Interviewer: We are looking at a 79-residue minibinder against a helix-turn-helix domain-containing protein from Planctomycetota. The target sequence is: MNAWKRWLMQNNADNKLLLNVREAAGLLGISRSFLYELTAKPDFPVPPIQIGAKIMFNKRKWLKWIEMDCPKTREKFEQLQKVGK
The starting design, our first parent sequence, is: SKYEELFELLLAVGEAALNNGNSPREIIRAIKQALKSEGYPVSETVEKILEEGFASEDISPEEIEETVMKVVEAVAAEQ

Computed backbone of the complex, before any changes:
Amino acid sequence: MNAWKRWLMQNNADNKLLLNVREAAGLLGISRSFLYELTAKPDFPVPPIQIGAKIMFNKRKWLKWIEMDCPKTREKFEQLQKVGK
Amino acid sequence: SKYEELFELLLAVGEAALNNGNSPREIIRAIKQALKSEGYPVSETVEKILEEGFASEDISPEEIEETVMKVVEAVAAEQ
């Protein structure tokens, strides 16, 4: 196992790479019901990841979306990431 | 690197699916969706790696890690 793989295993053991619906809604200060409505839109900037019957979100991307003032569309979010880093 | 981040994400998704008791088909679907959500194509090579890595109904965490590693290596080679 190389150093890159070892580093990733250590960070994955903390299990902080995915947000469930409750966690994602909590970061926005909104209800779970509103989060489901918001994220069901096909152009929502952070696509939900379907894991069986549950949805989850990439935590780093969710936090970045918030940092960029919650752009309304995926196209706008992607544009801001290319310019702003 | 962005491939280190991709590996971390796909591994977390596969492990979450396994811990949920999801079927091999559901695990494959979840990993493919996570890959697409990061802007990477799901090539025929990636499809084959996933199908072969999760062919058994008795999937271990070690098999998930091995398969995800191969997926990330294939994605990196295809860029």
How does it sit?

Designer: First, a caution: every structure and every binding effect we discuss is computed, and nothing here has been measured. In the model, helices 1 and 2 of the binder do most of the work. On helix 1, F7 leans on target W4 and L8, A12 on L17 and L18, and V13 on L18, I49 and I51. E5 and E8 both form salt bridges with target R60. On helix 2, A30 rests against target I51, A34 against I49 and S37 against P47, while Q33 hydrogen-bonds to the backbone of Q50 and E38 pairs with K61. Helix 4 adds M69 against W4. So the target offers a greasy strand and loop surface, tryptophans to one side, and positive charge at R60 and K61.

Interviewer: Trial 1 puts a lysine on helix 2: A30K. Does A30K reduce binding to the target?

Designer: Yes, it is predicted to reduce it, and by a large margin. A30 packs against target I51. With K30 the model settles on no trustworthy placement, so there are no new contacts to read. My inference is that a long, charged side chain is a poor neighbour for isoleucine. The parent sequence stays.

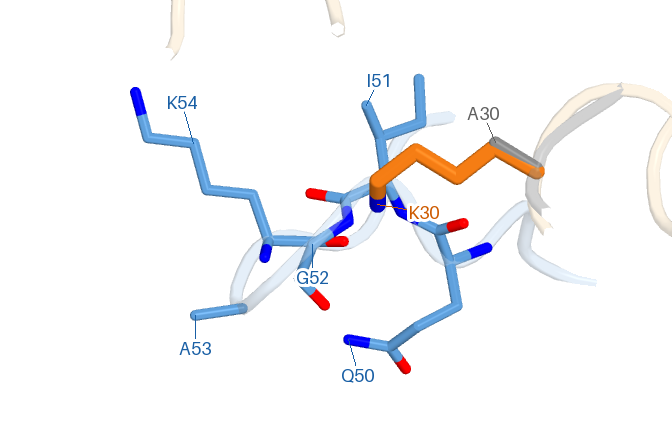
A30K on binder helix 2, laid onto the earlier pose, near target Q50, I51, G52, A53 and K54. Throughout, dashed lines are the polar contacts of just the one model drawn; the text goes by what most predictions agree on, which may be fewer bonds.

Interviewer: Trial 2 keeps the position and uses arginine: A30R. What verdict would you give A30R for binding the target?

Designer: Unfavourable; predicted binding goes down, again by a lot. The alanine's contact with target I51 is replaced by a pose too uncertain to interpret. Arginine shares lysine's length and positive charge, so the same inference covers both. A30 remains.

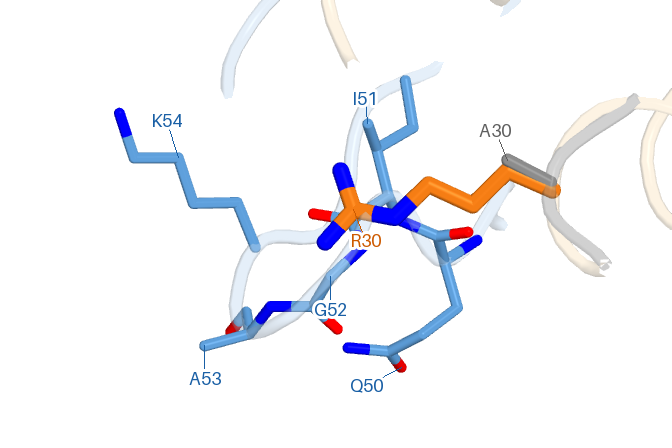
A30R on binder helix 2, laid onto the earlier pose, near target Q50, I51, G52, A53 and K54.

Interviewer: Trial 3 moves along helix 2 to Q33L. Is complex formation with the target favoured or disfavoured by Q33L?

Designer: Neither; the prediction is essentially unchanged. Q33 packs on target Q50 and its side chain hydrogen-bonds to that residue's backbone. L33 keeps the packing but, being nonpolar, cannot make the hydrogen bond. Perhaps the bond adds little here, or leucine's greasiness makes up for it. With no gain, the mutation is not carried forward.

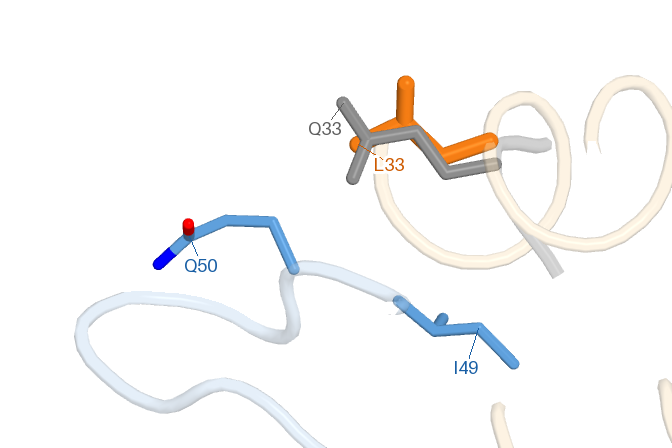
Q33L on binder helix 2, with target I49 and Q50.

Interviewer: Trial 4 goes to helix 4, with E65N. Does E65N reduce binding to the target?

Designer: No, predicted binding holds. Neither E65 nor N65 keeps a lasting contact with the target, so removing the negative charge plausibly costs nothing. The parent sequence is still the starting design.

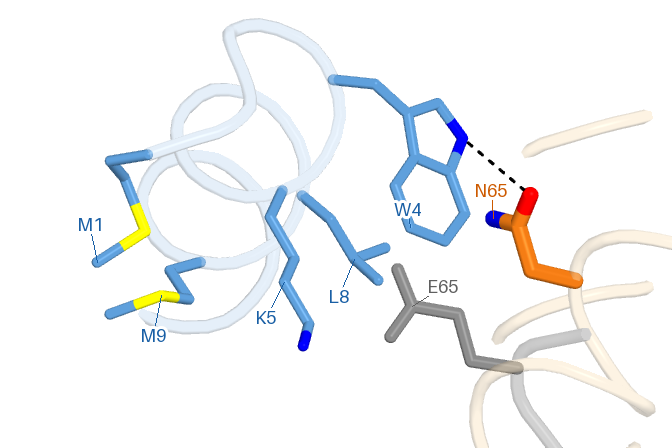
E65N on binder helix 4, with target M1, W4, K5, L8 and M9.

Interviewer: Trial 5 is A17M, on helix 1. What verdict would you give A17M for binding the target?

Designer: Unfavourable; predicted binding goes down sharply. A17 only grazes target I51, so little contact is there to lose, but the model finds no dependable pose with M17. Methionine is much larger than alanine, and I infer that there is little room for it. The alanine stays.

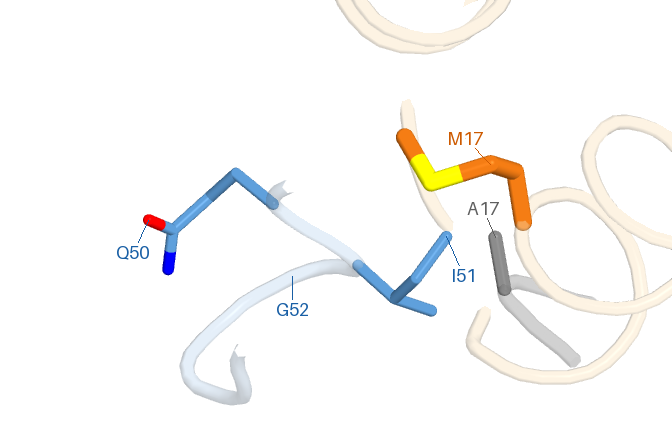
A17M on binder helix 1, with target Q50, I51 and G52.

Interviewer: Trial 6 shortens an acid on helix 1: E8D. Is complex formation with the target favoured or disfavoured by E8D?

Designer: Neither; it is predicted to be unaffected. E8 forms a salt bridge with target R60. D8 carries the same charge on a shorter side chain, loses that bridge and merely brushes L17, while the whole pose shifts. The bridge therefore looks dispensable in this setting. The parent sequence does not change.

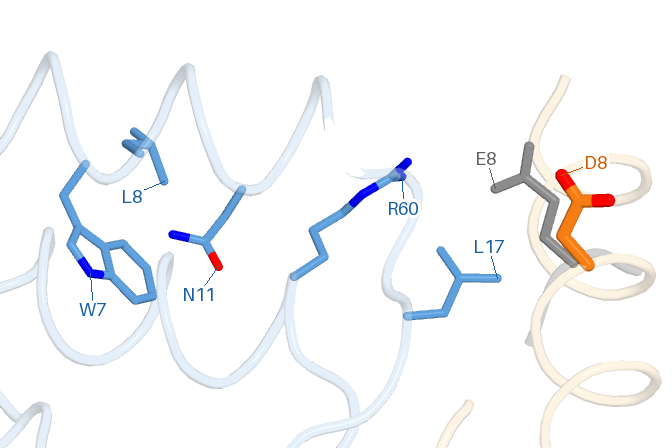
E8D on binder helix 1, with target W7, L8, N11, L17 and R60.

Interviewer: Trial 7 introduces an aromatic residue near the start of helix 1: E4Y. Does E4Y reduce binding to the target?

Designer: No, binding is predicted to hold. E4 has only a marginal contact with target W7, and Y4 has no lasting one. An aromatic ring can stack well on tryptophan, but the model shows no such contact here. E4 is kept.

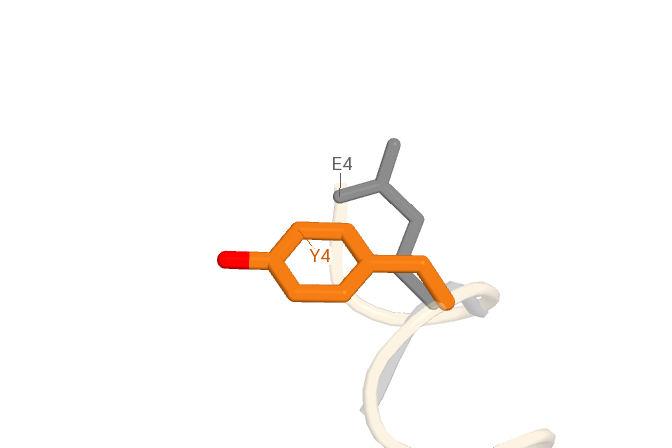
E4Y on binder helix 1, the old binder laid onto the new pose, with no target residue close enough to draw.

Interviewer: Trial 8 returns to position 17 with leucine: A17L. What verdict would you give A17L for binding the target?

Designer: Unfavourable; predicted binding goes down, though less drastically than with A17M. L17 does pack on target I51, where A17 barely reached it. Elsewhere, R29 gains a contact with Q50, Q33 with I49 and S37 with N58. But L9 lets go of N58, and A12 leaves L17 and L18. Leucine's extra size may push helix 1 away from those neighbours, which would also fit the methionine result. A17 stays.

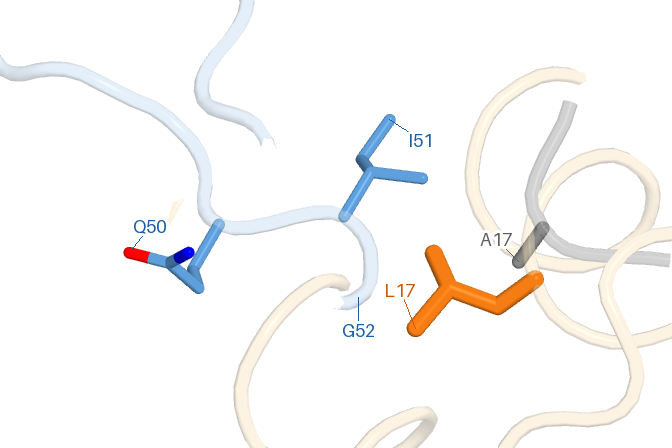
A17L on binder helix 1, with target Q50, I51 and G52.

Interviewer: Trial 9 is L9E, also on helix 1. Is complex formation with the target favoured or disfavoured by L9E?

Designer: Disfavoured, according to the prediction. L9 packs on target N58, and with E9 no reliable pose emerges. Swapping a nonpolar side chain for a charged one probably gives up that packing. The parent sequence is unchanged.

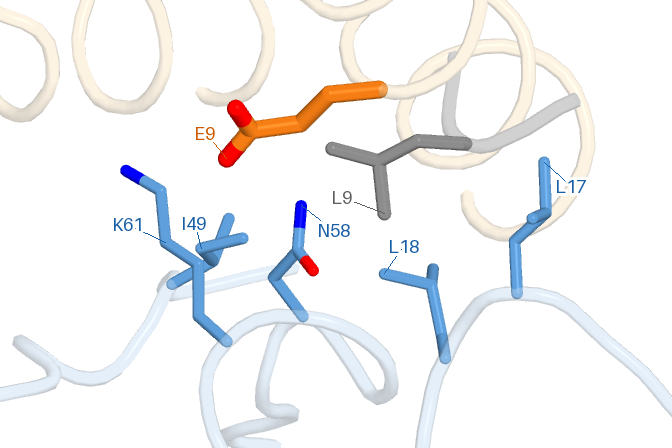
L9E on binder helix 1, with target L17, L18, I49, N58 and K61.

Interviewer: Trial 10 makes two mutations together: S37A on helix 2 and T67V on helix 4. Do S37A and T67V reduce binding to the target?

Designer: No, together they are predicted to increase it. S37 packs on target P47, and its backbone hydrogen-bonds to K61. A37 keeps the packing without that bond. Position 67 has no steady target contact before or after. A small nonpolar alanine may suit proline well, but the two mutations were not separated, so neither can take the credit. Both enter the new parent sequence.

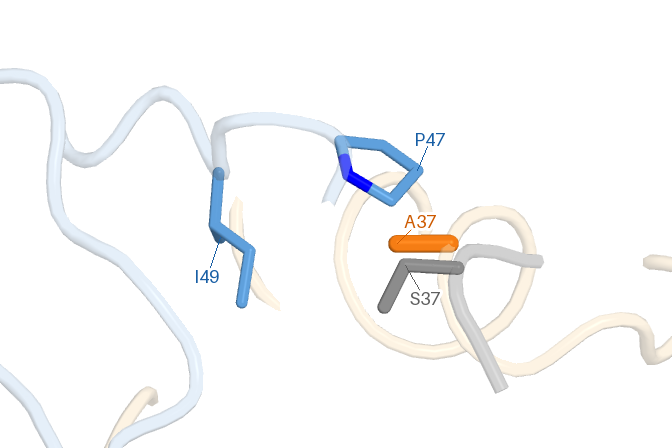
S37A on binder helix 2, with target P47 and I49.

Interviewer: Trial 11 adds G14A, on helix 1, to that parent. What verdict would you give G14A for binding the target?

Designer: Favourable; predicted binding goes up. Position 14 touches nothing on the target in either version. Nearby, though, A16 now packs on target I51 and N20 on K54. Alanine generally suits a helix better than glycine, so a steadier helix 1 is a reasonable inference, not something the contacts prove. G14A joins the parent sequence.

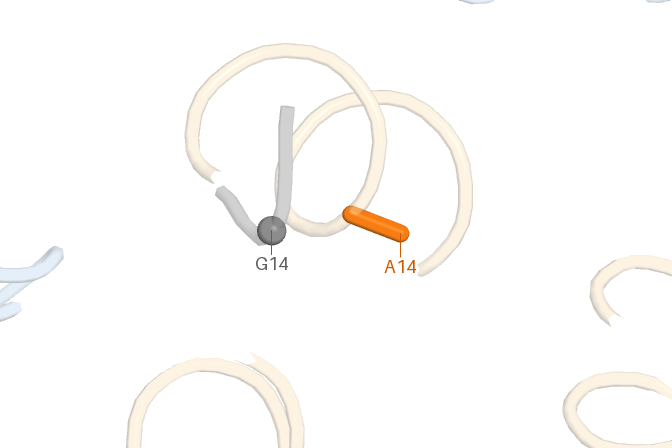
G14A on binder helix 1, with no target residue close enough to draw.

Interviewer: Trial 12 pairs E8G on helix 1 with A34R on helix 2. Is complex formation with the target favoured or disfavoured by E8G and A34R?

Designer: Disfavoured, and strongly so in the prediction. E8 bridges to target R60 and A34 packs on I49; with both changed, the model gives no pose worth reading. A long, charged arginine beside isoleucine is a plausible problem, as at position 30, but this pair cannot show which mutation does the harm. Neither is kept.

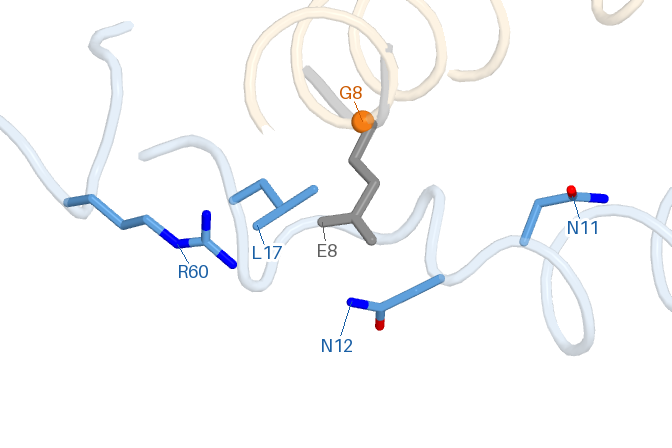
E8G on binder helix 1, laid onto the earlier pose, near target N11, N12, L17 and R60.

Interviewer: Trial 13 is another pair, both on helix 4: P61L and E65D. Do P61L and E65D reduce binding to the target?

Designer: Yes, they are predicted to reduce it. P61 packs on target W4, and L61 has no lasting contact. E65 goes from a faint touch on W7 to nothing steady. Farther off, E8 loses its bridge to R60, A16 its packing on I51 and E38 its packing on K61. Losing the proline's contact with tryptophan may matter, but the pair was not split. The parent sequence stands.

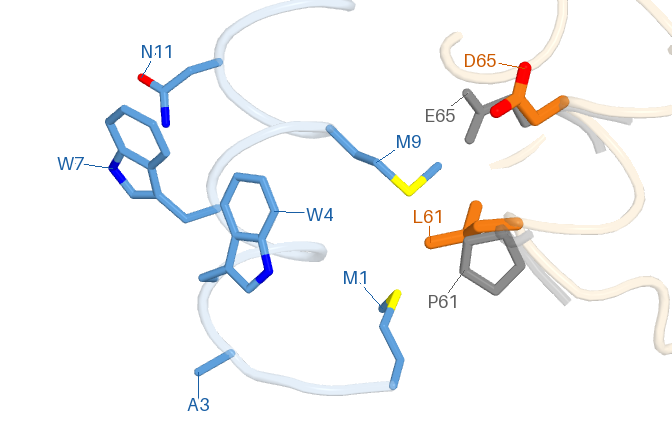
P61L and E65D on binder helix 4, with target M1, A3, W4, W7, M9 and N11.

Interviewer: Trial 14 shortens the acid at position 38 of helix 2: E38D. What verdict would you give E38D for binding the target?

Designer: Unfavourable; predicted binding goes down. Yet D38 keeps everything E38 has: the hydrogen bond to target N58, and the packing and salt bridge with K61. Q33 even gains a hydrogen bond to the backbone of Q50. The contacts simply don't explain this result. E38 remains.

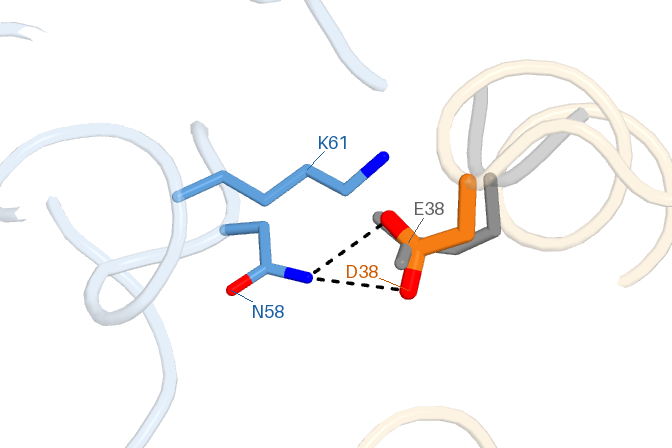
E38D on binder helix 2, with target N58 and K61.

Interviewer: Trial 15 changes the alanine now at position 37: A37E. Is complex formation with the target favoured or disfavoured by A37E?

Designer: Disfavoured, with a large predicted drop. E37 still packs on target P47, and its backbone now hydrogen-bonds to K61. Q33 also gains a bond to the backbone of Q50. Against that, E8 loses R60, while V13 and A16 both lose I51. A larger, charged side chain probably fits poorly beside the proline. A37 is retained.

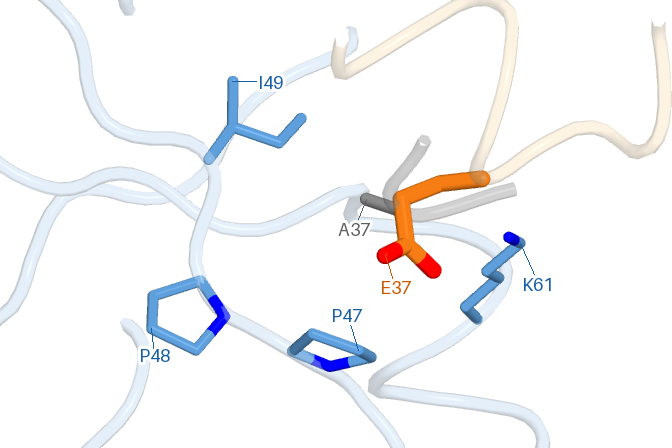
A37E on binder helix 2, with target P47, P48, I49 and K61.

Interviewer: Trial 16 reverses a charge on helix 2: R29E. Does R29E reduce binding to the target?

Designer: No, predicted binding holds. Neither R29 nor E29 has a steady target contact, which probably explains why the charge matters little. A16 does lose its packing on I51, and Q33 its packing on Q50, without a visible penalty. The parent sequence keeps R29.

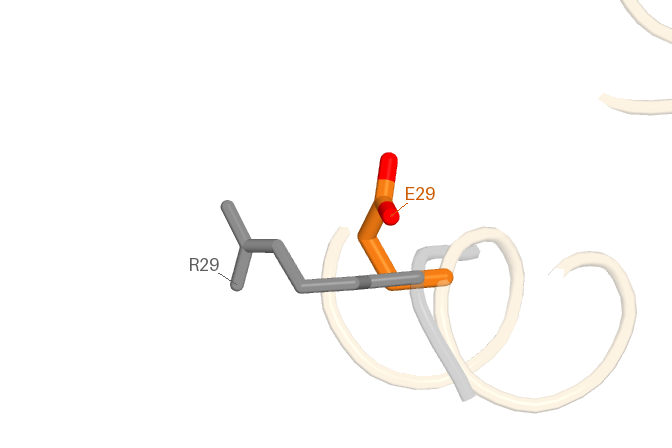
R29E on binder helix 2, with no target residue close enough to draw.

Interviewer: Trial 17 revisits position 33 with a small polar residue: Q33S. What verdict would you give Q33S for binding the target?

Designer: Favourable; predicted binding goes up. In this parent Q33 only packs on target Q50. S33 packs there too, and its side chain hydrogen-bonds to the Q50 backbone. Meanwhile E8 loses its bridge to R60 and E38 its packing on K61. A compact polar side chain seems to suit this spot, though the flat leucine result warns against crediting the hydrogen bond alone. Q33S is carried forward.

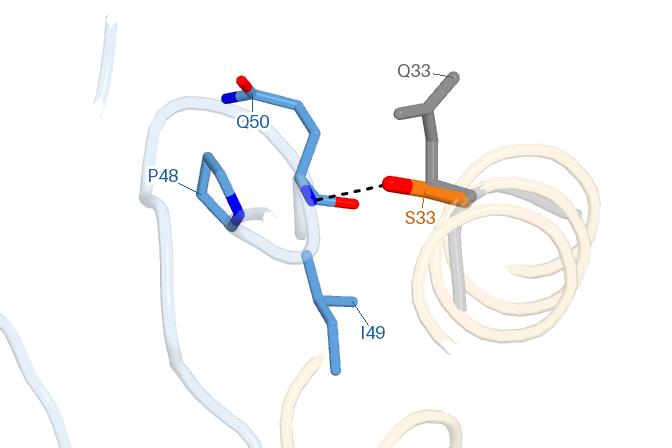
Q33S on binder helix 2, with target P48, I49 and Q50.

Interviewer: Trial 18 enlarges a helix 1 alanine: A12I. Is complex formation with the target favoured or disfavoured by A12I?

Designer: Disfavoured, in the prediction. A12 packs on target L17 and L18; I12 keeps both and adds W7 and L8. But L9 loses N58. The bulkier side chain may gain its own contacts at the expense of the surrounding fit. A12 stays.

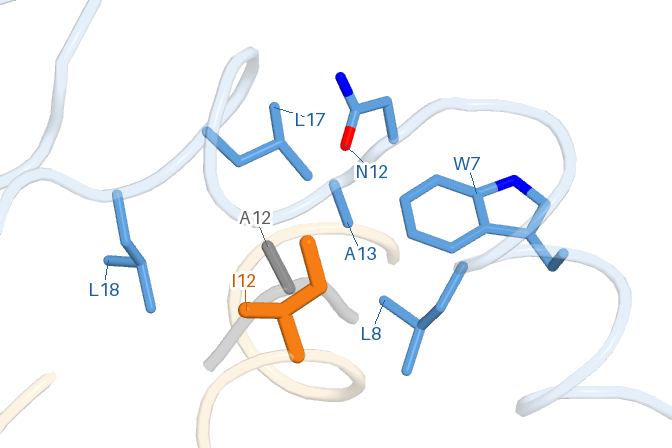
A12I on binder helix 1, with target W7, L8, N12, A13, L17 and L18.

Interviewer: Which design stands best overall?

Designer: The one from trial 17, carrying S37A, T67V, G14A and Q33S. It is predicted to bind far better than the starting design, with a confidently modelled interface. Its sequence is: SKYEELFELLLAVAEAALNNGNSPREIIRAIKSALKAEGYPVSETVEKILEEGFASEDISPEEIEEVVMKVVEAVAAEQ

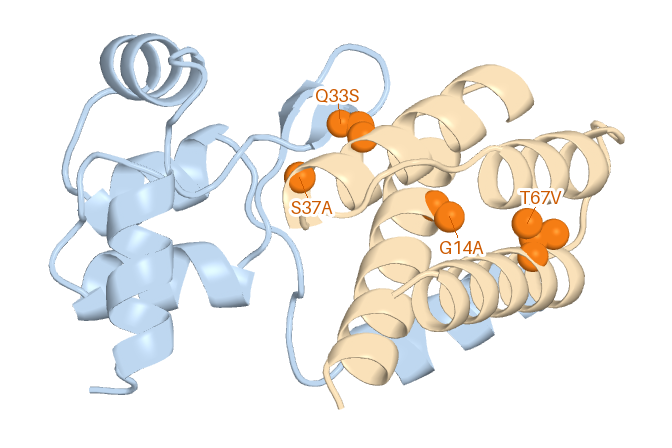
The whole final complex, target pale blue and binder pale orange, with the side chains that differ from the start as orange spheres.

Interviewer: So what does this target want from a binder?

Designer: The predictions favour a close, small-residue fit along helices 1 and 2. Keep alanine at 30, facing target I51: both long, positive replacements do badly. Keep it at 12 and 17 too, where larger greasy residues lower predicted binding even when they gain contacts. Alanine at 34, against I49, looks sensible, but its only test was tied to E8G.

At 37, beside P47, alanine is the better bet and glutamate one to avoid, although alanine's gain came together with T67V. At 33, small and polar serine does best, while glutamine and leucine come out level. At 9, a nonpolar side chain is preferred to an acid. V13, facing L18, I49 and I51, looks like a natural greasy anchor, but it was never varied.

For charge, glutamate at 38, near K61 and N58, beats aspartate for reasons the contacts don't reveal. E5 pairs with R60 in the final model but is untested; E8's bridge to the same residue seems expendable. On helix 4, proline at 61 rests on A3 and W4 and is worth keeping, with the caution that its replacement was tested only alongside E65D.

Away from direct contact, alanine is favoured over glycine at 14, while the single changes tried at 4, 29 and 65 made little difference. The broader lesson is that adding a contact isn't enough: A17L, A12I and A37E all gain some, and all are predicted to bind less well.